The target is the phosphatidylinositol 3,4,5-trisphosphate-dependent Rac exchanger 2 protein from Lithohypha guttulata, or possibly one domain of it. Its site is a broad surface where beta strands are flanked by helices and loops. The binder is a 64-residue minibinder with one strand and two helices.

Target sequence: MALTPSTNPLVWIDCEMTGLDPNTDRILSISCYITDHELNLIDKKGYHTIVSTPKSVLDAMGEWCQRTHTANGLVEACLSSSAISAELASTQLLAVHADKMFLMQQPWAPVLKHLHYRILDVSAIKEATRRWCNDDVLTGVPMKKLTHSADEDIRESIEEARYYMGLFRGFNNAQGRGGQDARDGMKSAEGG

Starting binder sequence: SPSFSSVLVIVADGPGVTVEEVFELLSLILPLQAKRDDDDDASEEDKELYREAMSVLISMMRSQ

The two are predicted to dock like this:
Amino acid sequence: MALTPSTNPLVWIDCEMTGLDPNTDRILSISCYITDHELNLIDKKGYHTIVSTPKSVLDAMGEWCQRTHTANGLVEACLSSSAISAELASTQLLAVHADKMFLMQQPWAPVLKHLHYRILDVSAIKEATRRWCNDDVLTGVPMKKLTHSADEDIRESIEEARYYMGLFRGFNNAQGRGGQDARDGMKSAEGG
Amino acid sequence: SPSFSSVLVIVADGPGVTVEEVFELLSLILPLQAKRDDDDDASEEDKELYREAMSVLISMMRSQ
């Protein structure tokens, strides 16, 4: 079954790394999912790859990375036989990209000159909620497990975004019902 | 949690084609990463390209 084009798709990408120094650090894993305008996964399995990494490189990571990536199983996965070479990961990533080109239908040239993107920043929405909404709205935000597993992080971010989608759609529903009925003198009760 | 573990969420149906550019960026980085692990002759051009591409990726991930 071919993928059906979707309006307002979002692409969710998580890359786990050995650190943040572009001279020395490297990618350990890549996970990618695509959602439709209702935040439903278009492909429930998504794309996930773990890059085979020498133990000496993993041992050289800073303390936070070593602790975090050991606890979430990424270090073990990078050393396991299921991890793949960076070259194979690149080939698989291009194949995943080709499968998704139907949704975007764009042939493109090299990216380094002027990478242009628009993002949906879920953490910015959370901060706005903390600053400008009641505390009970913020307490409704789904809890995150802080595992830093790429697959789990993406799924938790989607669920957080779904909570915000519900809040924004509540405004539309209240305006639809209250706006027309407000000319009739009716008031809606406040929702959570 | 540190910002480099953040999930990047890209709007795919707007103006511009940022999803393809991110995938191409990752596909550029990964072979260059493999050269750094070997004793193969990674040229200075390869090292500079890797640094530039990784700098872009890290910048995108830290914007979250």

All structures here are computed, and so is every judgment of whether a change strengthens, weakens or preserves binding. Each trial makes changes to the binder and compares the result with the reference, the best design up to that point.

Does the p.Val7His variant hold the target more tightly? Seemingly not; its predicted grip stays similar. In the loop before the binder's strand, Val7 packs against target Trp12, Asp14, Asp153, Ile154 and Ser157. Histidine keeps the Asp14 contact and forms a hydrogen bond to Ser157, which may offset the packing it gives up. The starting design remains the reference.

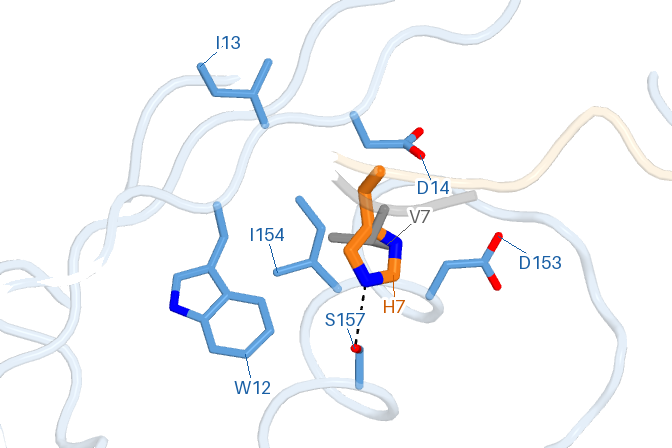
p.Val7His near target Trp12, Asp14, Asp153, Ile154 and Ser157, with the old side chain gray, the new one orange and target residues blue. These views use one predicted model apiece and draw its polar contacts as dashes; the text follows the consensus of the predictions, so the two can differ.

Should we welcome p.Glu24Asp or worry about it? Neither; it is predicted to leave binding much as it was. Glu24, in the binder's first helix, rests against target Val111, while the shorter aspartate has no lasting contact. The glutamate's contact apparently contributes little, and the reference stands.

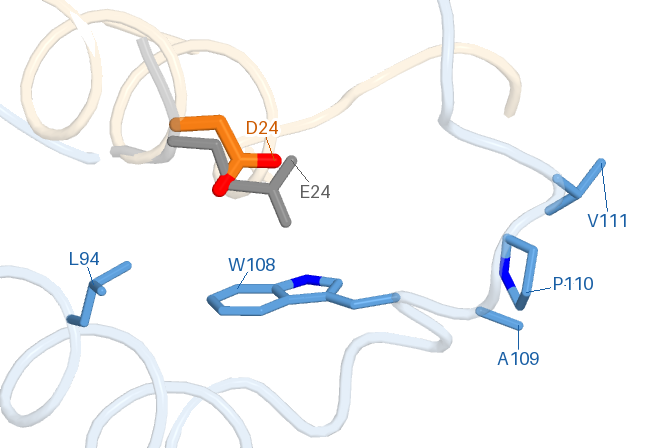
p.Glu24Asp beside target Leu94, Trp108 and Val111.

How is binding affected by p.Phe4Ser + p.Glu21Asp + p.Glu24Met? Positively, the prediction says, and all three changes are carried forward. In the binder's opening loop, Phe4 lies against target Leu20, Trp64 and Cys65; serine instead hydrogen-bonds to target Glu16 and His69. In the first helix, Asp21 still touches target Leu115 but lacks the glutamate's hydrogen bond to the target His116 backbone. Met24 leaves target Val111 for Leu103 and Trp108, nonpolar partners that suit a flexible, oily side chain. That is a plausible benefit, but the credit belongs to the set.

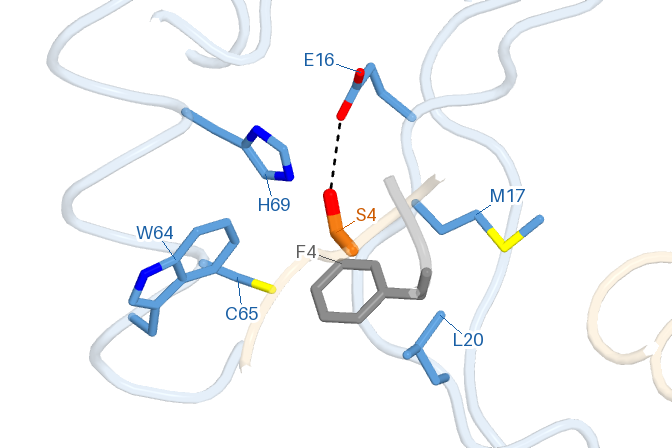
p.Phe4Ser among target Glu16, Leu20, Trp64, Cys65 and His69.

Would p.Val7Glu + p.Asp37Ile be likely to shift the binder's hold? Yes, it would probably loosen greatly, so both changes are dropped. Glu7 hydrogen-bonds to target Ser157 but loses the valine's packing. Unlike histidine, it also brings a negative charge near target Asp14 and Asp153, which may repel it. In the first helix, Ile37 gives up the aspartate's salt bridge to target Arg26 and its contact with target Pro54. Either change could be responsible.

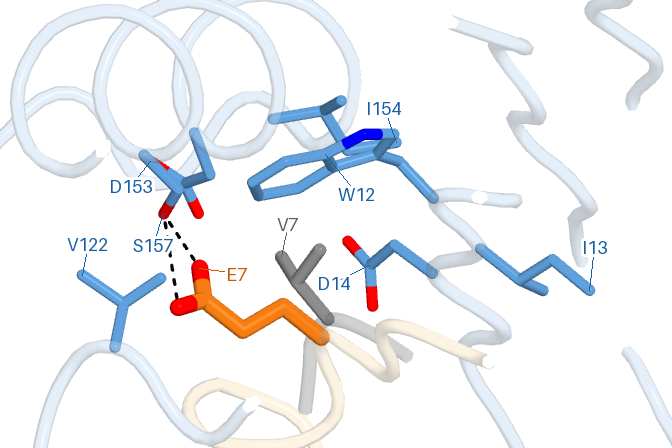
p.Val7Glu near target Trp12, Asp14, Asp153 and Ser157.

Does the p.Met24Leu + p.Ile58Met variant grip more firmly? Seemingly not; the computed grip is about the same, and the reference stays. Leu24 meets target Met104 in place of Leu103 and Trp108. In the binder's second helix, Met58 keeps the isoleucine's contacts with target Met17, Leu20 and Pro22 and adds Asp21. Both positions remain nonpolar and packed, which may be why little changes.

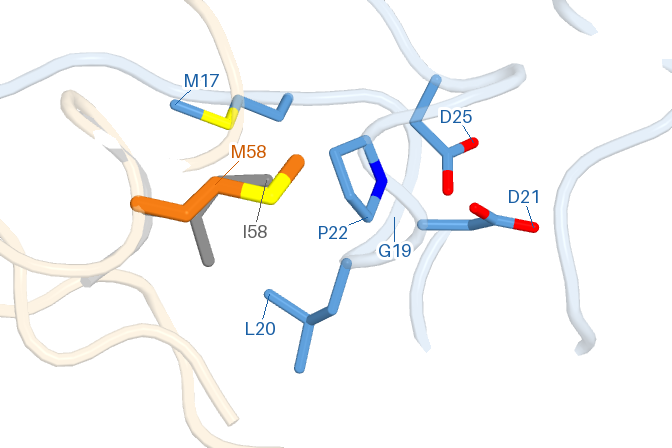
p.Ile58Met against target Met17, Leu20, Asp21 and Pro22.

Is p.Ala53Gly + p.Leu57Phe cause for hope or for worry? Worry, since binding is predicted to worsen; neither change is kept. Both sit in the second helix. Ala53 packs against target Leu112, whereas glycine, which has no side chain and tends to destabilize helices, only grazes target Trp108. Phe57 trades the leucine's contacts with target Met17 and Ile27 for Cys15. This trial cannot separate the two effects.

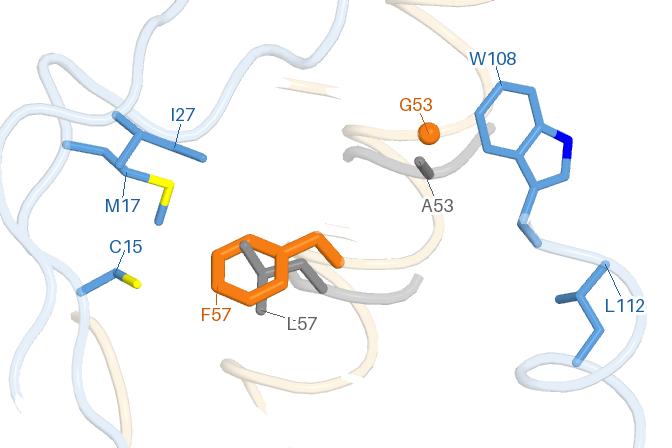
p.Ala53Gly + p.Leu57Phe with target Cys15, Met17, Ile27, Trp108 and Leu112.

What does p.Leu25Phe do to binding? It is predicted to improve it, and this variant becomes the reference. Leu25, in the first helix, touches target Leu115, and phenylalanine reaches both Leu112 and Leu115. The broad ring probably covers this nonpolar patch more fully. Other contacts shift too, with binder Val19 gaining target Leu3 and Pro9, but they all follow from this single change.

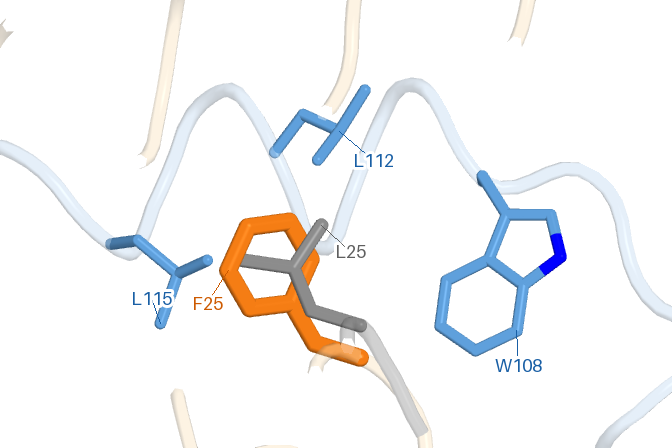
p.Leu25Phe beside target Trp108, Leu112 and Leu115.

Would p.Glu20Ser + p.Phe23Leu + p.Phe25Asn be likely to alter the hold on the target? Yes, the hold is expected to weaken, so the reference is retained. All three first-helix side chains shrink. Glu20 lies against target Leu3 and His97, though close to the like charge of Asp99; serine only brushes His97. Phe23 fits among target Cys32, Ile34, Leu93 and His97, of which leucine keeps just His97. Polar Asn25 touches target Leu112 but loses Leu115. Reduced nonpolar packing is a likely cause, though no one change can be blamed.

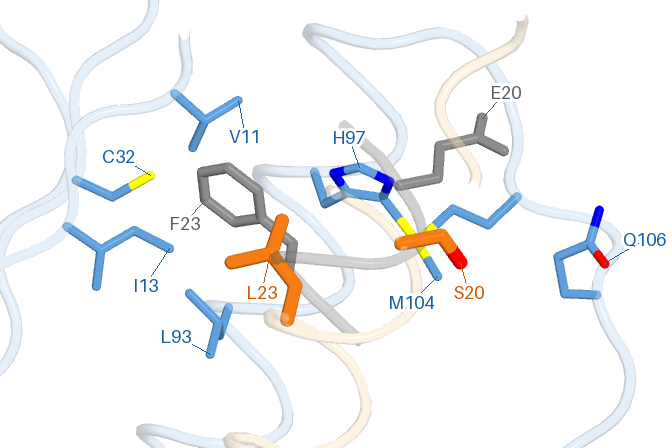
p.Glu20Ser + p.Phe23Leu near target Cys32, Leu93, His97 and Met104.

Does p.Leu57Phe on its own give a tighter grip? Seemingly not; the predicted grip is far looser, and the change is discarded. In the present reference, Leu57 nestles against target Cys15, Met17 and Ile27, while phenylalanine keeps only Cys15. This spot seems sensitive to shape, so being large and hydrophobic is not enough. The same change could also account for the earlier loss alongside p.Ala53Gly.

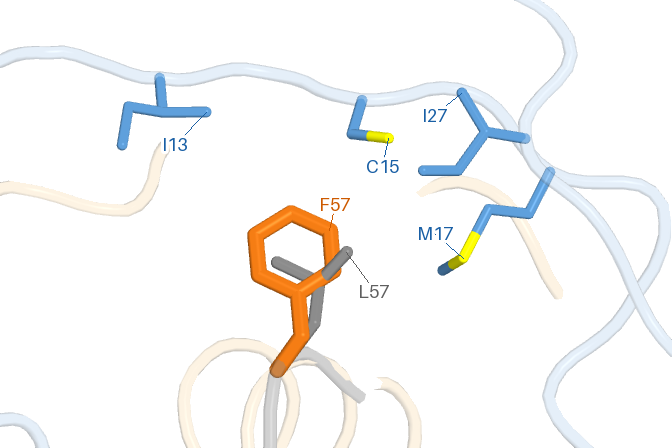
p.Leu57Phe among target Ile13, Cys15, Met17 and Ile27.

Should we welcome p.Pro2Ala + p.Phe25Ile or be wary of it? Be wary, as the computed binding is weaker; the reference is unchanged. Near the binder's N terminus, Pro2 rests on target Trp64, a contact alanine does not sustain. Ile25 scarcely reaches target Leu115 and loses Leu112. This fits the idea that position 25 needs a ring to span both leucines, although losing the proline may also matter.

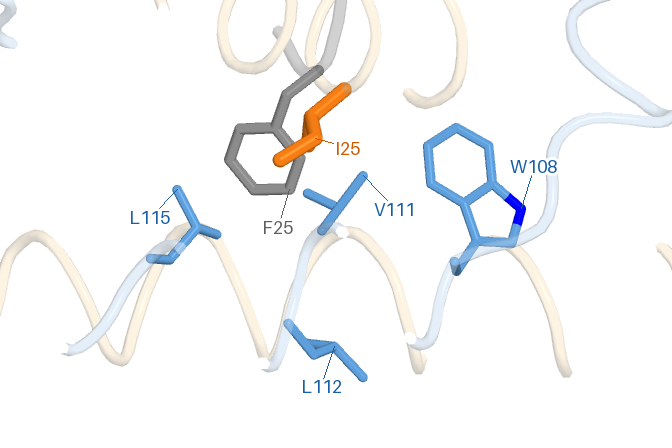
p.Phe25Ile beside target Trp108, Val111, Leu112 and Leu115.

How does binding respond to p.Gly14Gln? Hardly at all, by prediction, so glycine stays. In the loop after the binder's strand, Gly14 makes only glancing contact with target Arg118, and glutamine finds no stable partner. The new side chain presumably faces solvent, where it has little to gain or disturb.

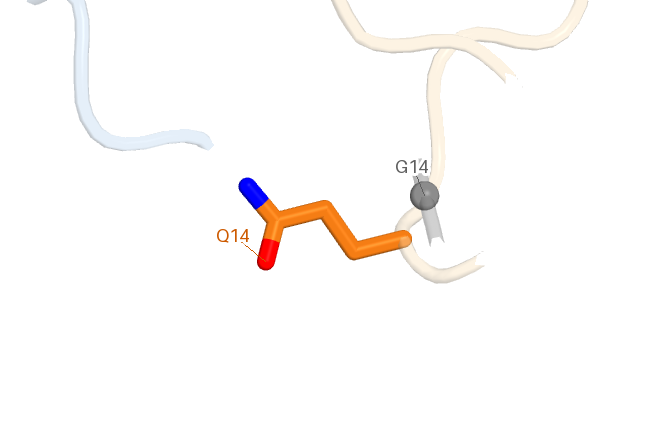
p.Gly14Gln, with no target residue close enough to be drawn.

Would p.Ser4Tyr + p.Ser27Tyr be likely to change the binder's hold? Unlikely; it is predicted to stay about the same, and neither change is adopted. By now Ser4 touches the target only lightly, and tyrosine recovers the original phenylalanine's contacts with target Leu20, Trp64 and Cys65. In the first helix, Tyr27 keeps the serine's packing on target Ser90 and Leu94 but loses Leu93 and a backbone hydrogen bond to Ser90. Gains and losses may cancel, or neither position may matter much.

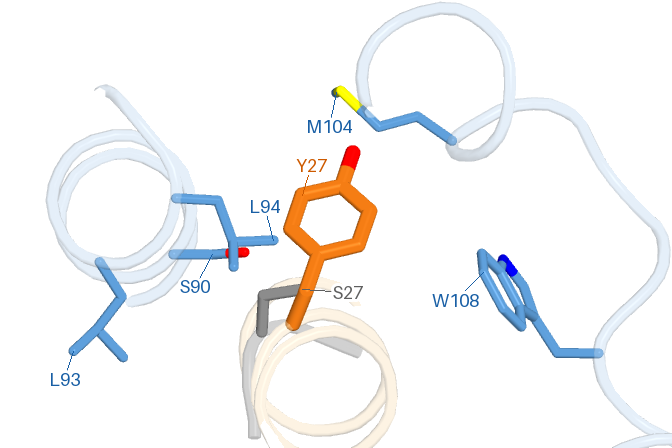
p.Ser27Tyr near target Ser90, Leu93 and Leu94.

Does the p.Pro31Lys + p.Ser59Asp variant hold on more tightly? Seemingly yes; predicted binding improves, and both changes enter the reference. Pro31 packs on target Ser90, which lysine merely skims. In the second helix, Ser59 grazes target His116 and aspartate grazes target Tyr117. These faint contacts do not explain the gain. Removing a proline may let the first helix settle better, as binder Leu26 now meets target Ile30 and binder Ser27 adds a hydrogen bond to the target Ser90 backbone. Neither change is tested alone, however.

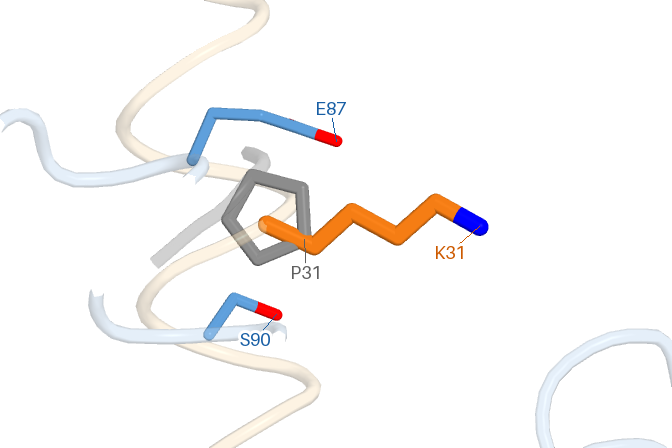
p.Pro31Lys beside target Glu87 and Ser90.

Is p.Tyr50Leu + p.Ala53Asn + p.Met60Ala cause for hope or for worry? Neither; modelled binding is little changed, and the reference stands. Along the second helix, Leu50 loses the tyrosine's hydrogen bond to the target Asp25 backbone. Asn53 only brushes target Trp108 and Leu112, where alanine packs on Leu112. Ala60 gives up the methionine's contact with target Tyr117 and lightly touches Leu115 and Ile119. The lost contacts may be dispensable, or offset by new ones such as binder Ile10 against target Leu115.

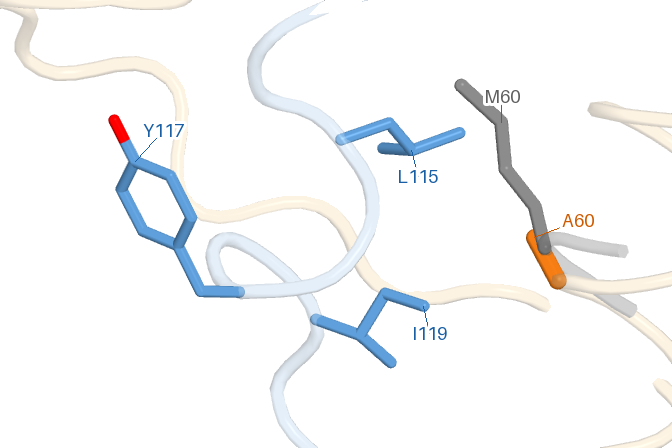
p.Met60Ala near target Leu115, Tyr117 and Ile119.

How is binding affected by p.Met60Val? It isn't, really, according to the prediction, so methionine stays. Valine leaves target Tyr117 and packs against Leu115, His116 and Ile119 instead. Together with the alanine variant, this suggests that position 60 accepts nonpolar side chains of several sizes.

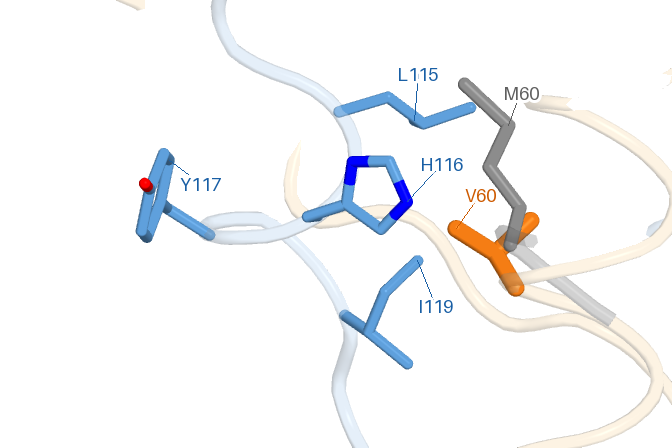
p.Met60Val against target Leu115, His116, Tyr117 and Ile119.

Would p.Ala12Arg + p.Val22Gln + p.Leu57Val be likely to shift the hold on the target? Yes, it is predicted to become much weaker, and the set is dropped. Just after the binder's strand, Ala12 makes a backbone hydrogen bond with target Pro9, which is lost with arginine. In the first helix, Gln22 still touches target Val11, as valine does, but puts a polar amide in nonpolar surroundings. Val57 packs on target Cys15, where leucine in this reference lightly touches Cys15, Met17 and Ile27. Any of these could contribute, including a poorer fit at position 57.

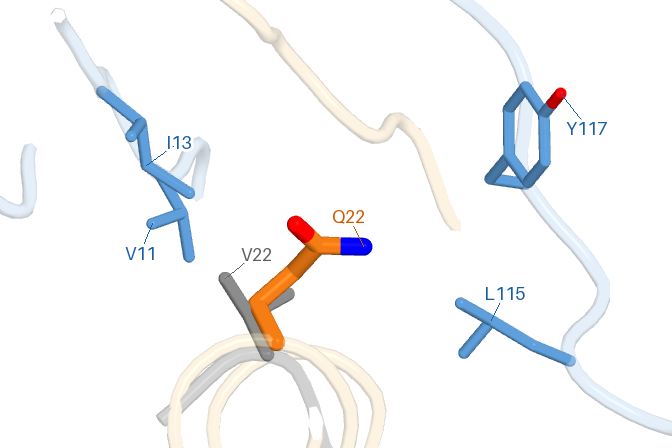
p.Val22Gln near target Val11, Ile13, Leu115 and Tyr117.

The best design overall carries p.Phe4Ser + p.Glu21Asp + p.Glu24Met + p.Leu25Phe + p.Pro31Lys + p.Ser59Asp. It is predicted to bind far better than the starting design, and its interface is modelled with confidence.

Final binder sequence: SPSSSSVLVIVADGPGVTVEDVFMFLSLILKLQAKRDDDDDASEEDKELYREAMSVLIDMMRSQ

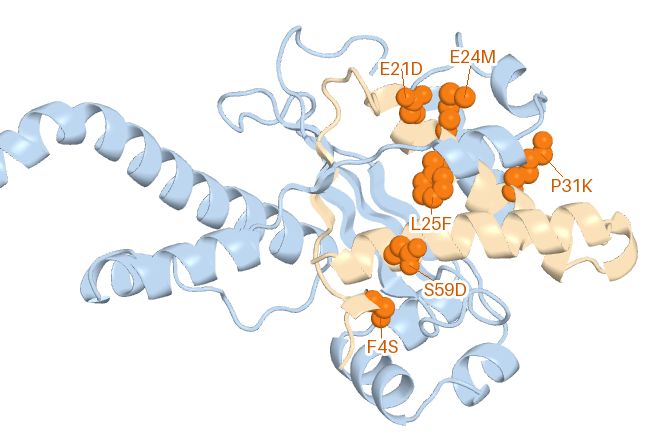
The whole final complex, with the target pale blue, the binder pale orange and side chains that differ from the start shown as orange spheres.

The predictions favor a binder that joins the target's sheet and covers the nonpolar surface beside it. Binder residues 8 to 12 make backbone hydrogen bonds with target Pro9, Val11, Ile13, Arg118 and Leu120. On the first helix, the best-supported preference is an aromatic ring at position 25, spanning target Leu112 and Leu115. The favored design also has Phe23 against target Cys32, Ile34 and Leu93, a nonpolar residue at 24, and lysine in place of proline at 31, though the evidence for these comes from combined changes. Binder Asp13, Glu20 and Asp37 form salt bridges with target Arg118, Lys100 and Arg26, respectively.

On the second helix, the predictions favor leucine at 57 and nonpolar packing at 58, while position 60 is forgiving, as is loop position 14. They argue most clearly against phenylalanine at 57. More tentatively, they discourage an acid at 7, arginine at 12, a polar residue at 22, smaller side chains at 23 and 25, and loss of the negative charge at 37.